# Side-chain replacements in a helical minibinder

The target was a ubiquinol-cytochrome c chaperone domain-containing protein from an Alphaproteobacteria bacterium: MVGSIIEFLKSPKTGPYPLFEAAVAASRNPIFYRDFEVPDTFDGRFDALLLHLWPIFRAIEKEEKLGQGLYDLTFKRMELALRETGVGDLAVGKQVRAMMQAFYGRLSTYTVCTNESQWREALRRNLYGTIKREDFSVPDGVVRYAIRLSQINMPLDDIKAGKFTYPAP

The starting binder had 70 residues: MDIDFLAKIRRRFANFLVRYLSRREARRVERSDSDDPRSRRKLIKRARKKLRRKVSKLMESFDEADEEVR

The site was largely helical, with hydrophobic target residues such as Phe57, Tyr71, Met100 and Tyr104 lying near the acidic Glu61, Glu64, Asp72 and Glu79. Binder helix 1 ran along this surface, while helix 2 met the target between Arg97 and Val112. All structures here were modeled, and every effect on binding is a prediction, not a measurement. Each mutant was built on, and compared with, the best design so far: the incumbent.

## 1. Y20W

Binder Tyr20, in helix 1, hydrogen-bonded to target Glu79 and touched Val96. The model indicated essentially unaltered binding for Y20W. Tryptophan kept both contacts and added target Gly93, suggesting that either hydrogen-bonding aromatic could serve. The starting design remained the incumbent.

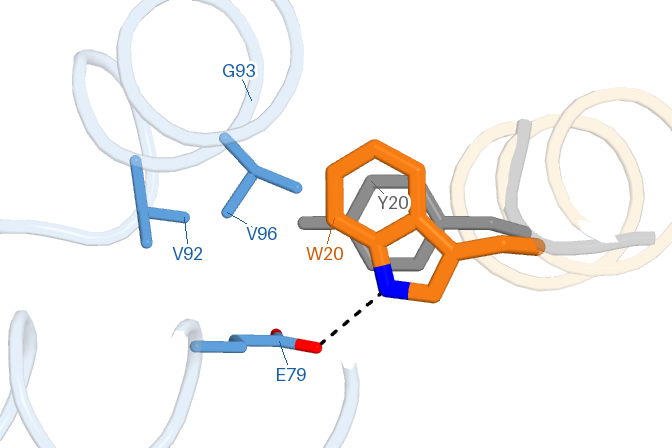
Y20W beside target Glu79, Gly93 and Val96, with the old side chain gray, the new one orange and target residues blue. Here and below, any dashes link polar atoms that lie close in one sampled model; the description keeps to bonds found in a majority of the models.

## 2. F5D+I9K

Early in helix 1, Phe5 lay against target Phe57, Arg58, Glu61 and Thr111, and Ile9 against Tyr71, Tyr104 and Leu107. Once F5D+I9K was introduced, the binder was predicted to be far weaker. It could not be placed reliably on the target. Burying charges in a hydrophobic patch was probably too costly, and the pair was discarded.

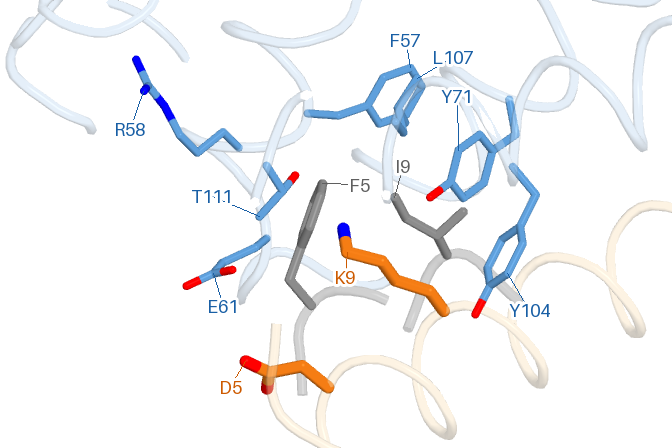
F5D+I9K with target Phe57, Arg58, Tyr104 and Leu107.

## 3. K54Q+S61R

In helix 2, Lys54 sat against the like-charged target Arg97, and Ser61 touched target Gln101. K54Q+S61R gave roughly equal predicted affinity. Both new residues kept the same partners, and removing the charge clash brought no net benefit in this combination. The incumbent stood.

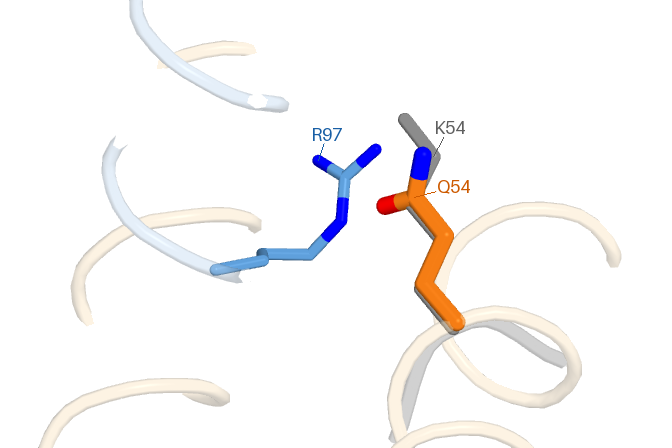
K54Q beside target Arg97.

## 4. R11Y+L58R

Arg11 in helix 1 formed a salt bridge with target Glu64, while Leu58 in helix 2 touched target Met100 and Gln101. The modeled interaction was largely unaffected by R11Y+L58R. Tyr11 only grazed the target and Arg58 approached the positive target Arg97, but binder Lys8 picked up a bridge to Glu64, perhaps compensating. Neither replacement was kept.

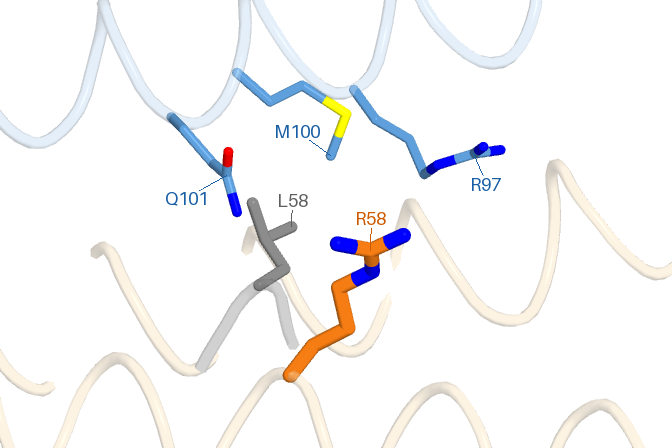
L58R with target Arg97, Met100 and Gln101.

## 5. F16E+R31M

In helix 1, Phe16 rested against target Asp72, Phe75 and Met100, and Arg31 paired with target Asp89. With F16E+R31M, the predicted association deteriorated, and the incumbent stayed. No dependable binding arrangement emerged. A carboxylate probably suited neither the hydrophobic neighbors nor Asp72, although losing the Arg31 salt bridge may also have mattered.

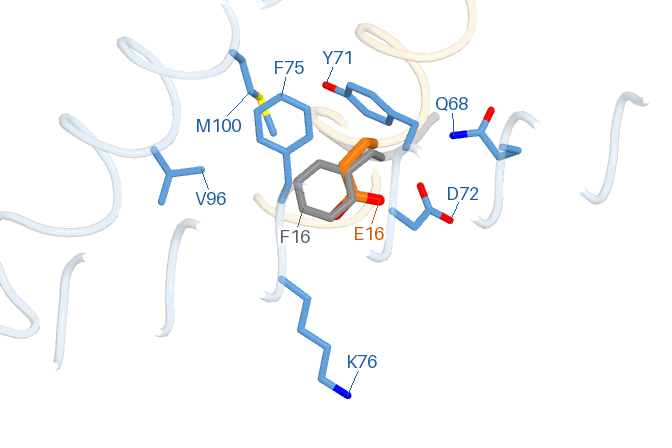
F16E with target Asp72, Phe75 and Met100.

## 6. K8F

Lys8, in helix 1, touched only target Glu61. In the K8F mutant, predicted recognition of the target was better. The ring retained Glu61 and reached target Ile60 and Gly67, probably covering nonpolar surface that lysine had left unused. This mutant became the incumbent.

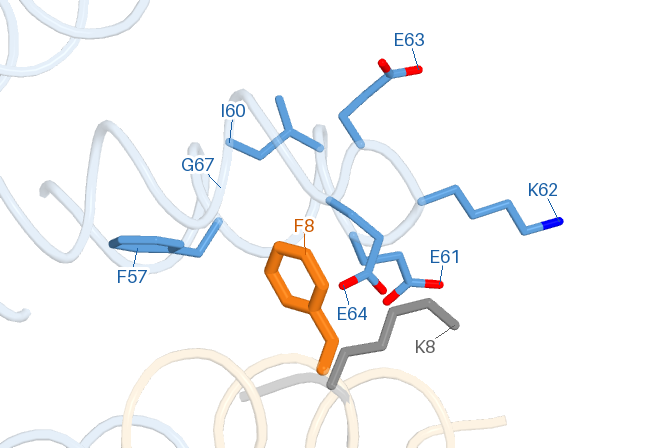
K8F with target Ile60, Glu61 and Gly67.

## 7. F5L

Binder Phe5 now touched target Trp54 as well as Phe57, Arg58, Glu61 and Thr111. The model indicated impaired binding for F5L. Leucine lost both aromatic partners, and the salt bridges from binder Arg11 and Arg12 to target Glu64 disappeared. Hydrophobicity alone apparently could not replace the ring's reach, so Phe5 stayed.

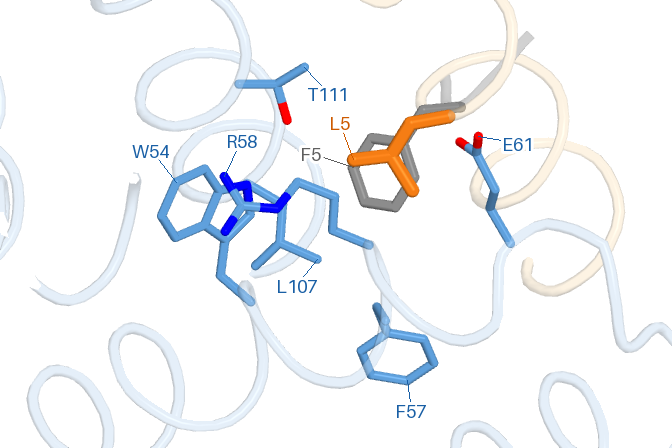
F5L with target Trp54, Phe57, Arg58 and Thr111.

## 8. D4E+I9L

Asp4, in helix 1, had no persistent target contact, while Ile9 touched target Phe57, Phe103 and Tyr104. Once D4E+I9L was introduced, the binder was predicted to be tighter. Glu4 formed a salt bridge with target Lys62, despite nearing Glu61, and Leu9 lay against target Tyr104 and Leu107. Longer reach at position 4 or a better fit at position 9 could have been responsible. Both entered the new incumbent.

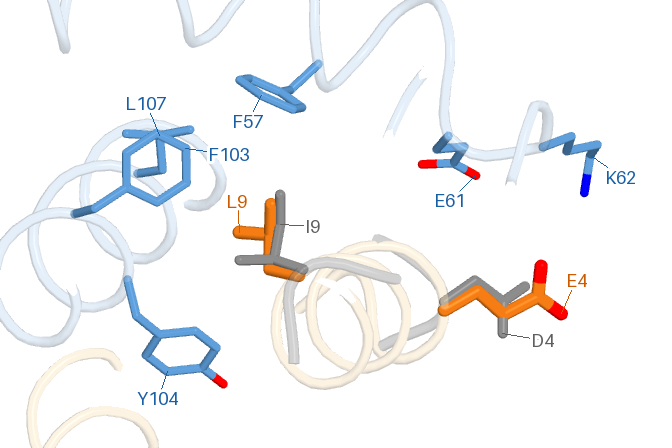
D4E+I9L with target Glu61, Lys62, Tyr104 and Leu107.

## 9. R12L

Arg12, in helix 1, paired with target Glu64, hydrogen-bonded to Gln68 and touched Gly67 and Tyr71. R12L left predicted affinity about level. Leucine gave up the polar side-chain bonds but kept the other contacts and added target Phe57, plausibly an even trade. Arg12 was retained.

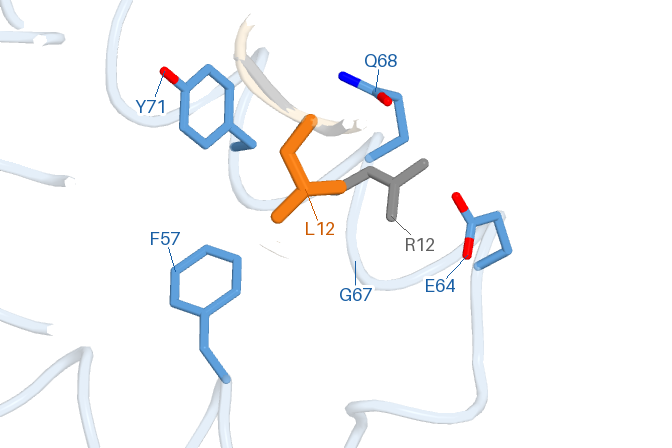
R12L with target Phe57, Glu64, Gln68 and Tyr71.

## 10. F13M

In the incumbent, Phe13 of helix 1 touched only target Met100. The modeled interaction benefited from F13M. Methionine reached target Tyr71, Met100, Phe103 and Tyr104, while binder Leu9 gained target Phe57 and Phe103. A flexible, unbranched chain probably fitted among these rings more easily, and the mutant became the incumbent.

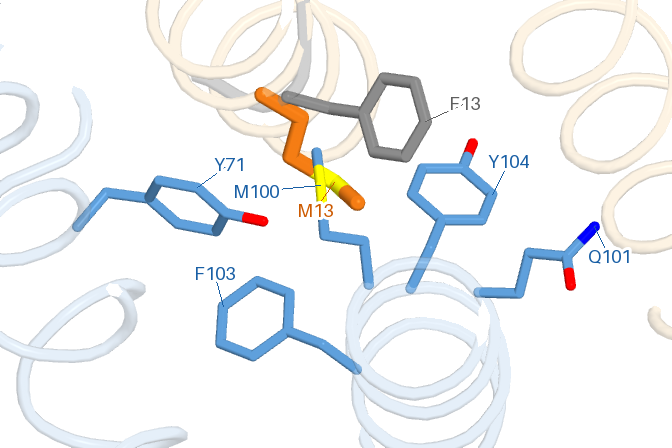
F13M with target Tyr71, Met100, Phe103 and Tyr104.

## 11. F8Y+L58D

Binder Phe8 contacted target Phe57, Ile60, Glu61 and Gly67, and binder Leu58 lay against target Met100 and Gln101. With F8Y+L58D, the predicted association worsened. Tyr8 hydrogen-bonded to the target backbone at Ile60 and Glu63, and Asp58 paired with target Arg97. Both surrendered hydrophobic contacts, which the new polar bonds apparently did not repay. The incumbent stood.

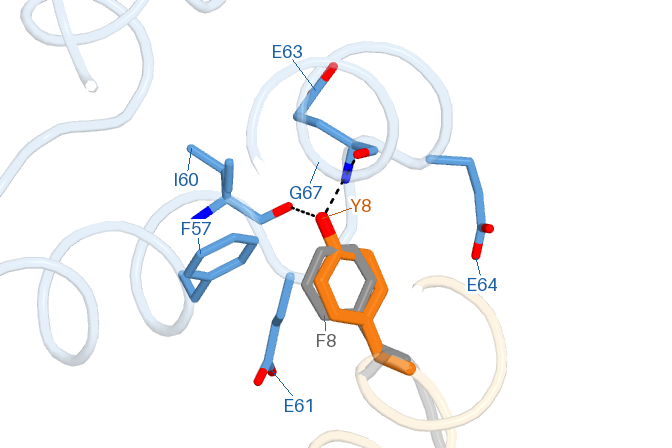
F8Y with target Phe57, Ile60, Glu61 and Glu63.

## 12. F8Y+R10F

Here the replacement of Phe8 was combined with one at Arg10, also in helix 1, which lay against target Tyr104 and hydrogen-bonded to it. In the F8Y+R10F mutant, predicted recognition was far poorer. Tyr8 again traded packing for backbone hydrogen bonds, while Phe10 hardly reached Tyr104. Losing the arginine's bond may have deepened the decline, but F8Y was never tested alone. Both were discarded.

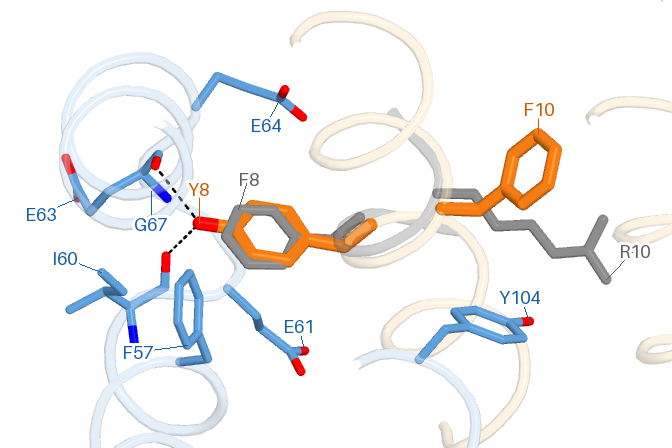
F8Y+R10F with target Ile60, Glu63 and Tyr104.

## 13. M13L

Binder Met13 touched target Tyr71, Met100, Phe103 and Tyr104. The model indicated weaker binding for M13L. Leucine kept the other partners but missed Phe103, as now did binder Leu9. Like the rigid phenylalanine, the shorter, branched chain seemed to fit less well than methionine, which stayed.

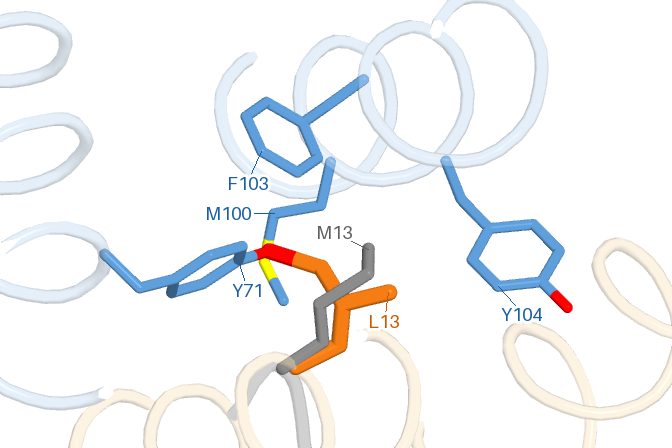
M13L with target Tyr71, Met100, Phe103 and Tyr104.

## 14. R12L+F62A

Binder Arg12 still engaged target Glu64 and Gln68, while Phe62 in helix 2 touched target Tyr104. Once R12L+F62A was introduced, the binder was predicted to be neither clearly tighter nor weaker. Leu12 again reached target Phe57, and Ala62 still met Tyr104, suggesting that the binder's ring was dispensable here. The incumbent was unchanged.

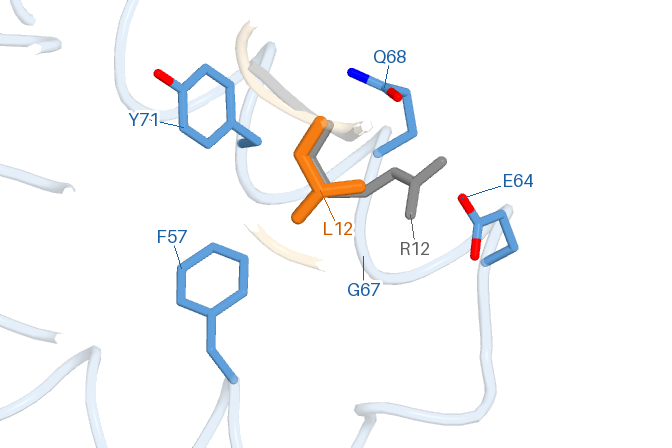
R12L with target Phe57, Glu64, Gln68 and Tyr71.

## 15. K54G

Binder Lys54 remained close to the positive target Arg97. K54G gave about the same predicted affinity. Glycine removed both the contact and the repulsion; as with glutamine earlier, the result suggested that this position contributed little overall. Lys54 was retained.

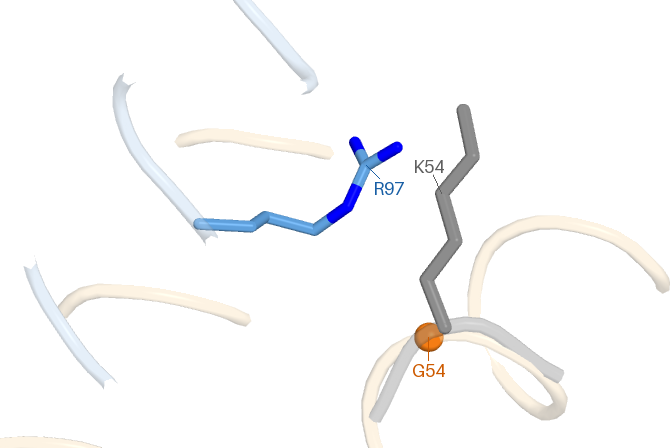
K54G beside target Arg97.

## 16. K57E+V69L

In helix 2, Lys57 had no lasting target contact, and Val69 touched only target Val112. The modeled interaction benefited from K57E+V69L. The longer Leu69 also reached target Ser108 and Thr109, while Glu57 stayed clear of the target. Added packing was a plausible cause, though an indirect effect of the charge reversal could not be excluded. Both were kept.

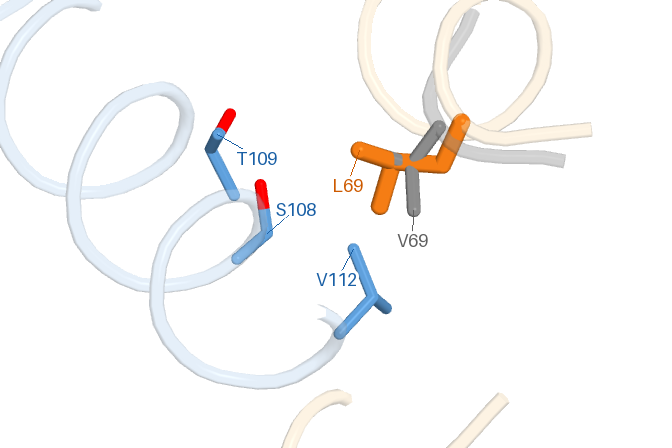
V69L with target Ser108, Thr109 and Val112.

## The final design and the target's preferences

The best design carried D4E+K8F+I9L+F13M+K57E+V69L and was predicted, with a confidently modeled interface, to bind far better than the start: MDIEFLAFLRRRMANFLVRYLSRREARRVERSDSDDPRSRRKLIKRARKKLRRKVSELMESFDEADEELR

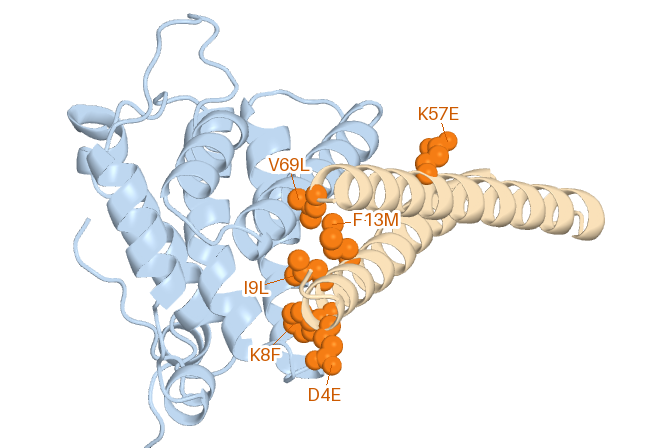
The final complex, with the target pale blue, the binder pale orange and side chains differing from the start as orange spheres.

The predictions favored a hydrophobic face along binder helix 1, with closely matched shapes. They preferred phenylalanine at position 5, against target Trp54 and Phe57; phenylalanine at 8, against Ile60 and Gly67; and flexible methionine at 13, among Tyr71, Met100, Phe103 and Tyr104. Binder Leu9 and Phe16 completed this face, Arg10 bonded to target Tyr104, and Leu69 extended the helix 2 contact, although these were tested only in pairs. Glu4 was of uncertain value, since its salt bridge was absent from the final model.

Position 20 accepted either tyrosine or tryptophan beside target Glu79, and positions 12 and 54 tolerated quite different side chains. The combinations to avoid were those placing charges at 5, 9 or 16, or tyrosine at 8, as was leucine at 5 or 13. Overall, the predictions favored filling the target's nonpolar surface and did not reward giving up that fit for extra polar bonds.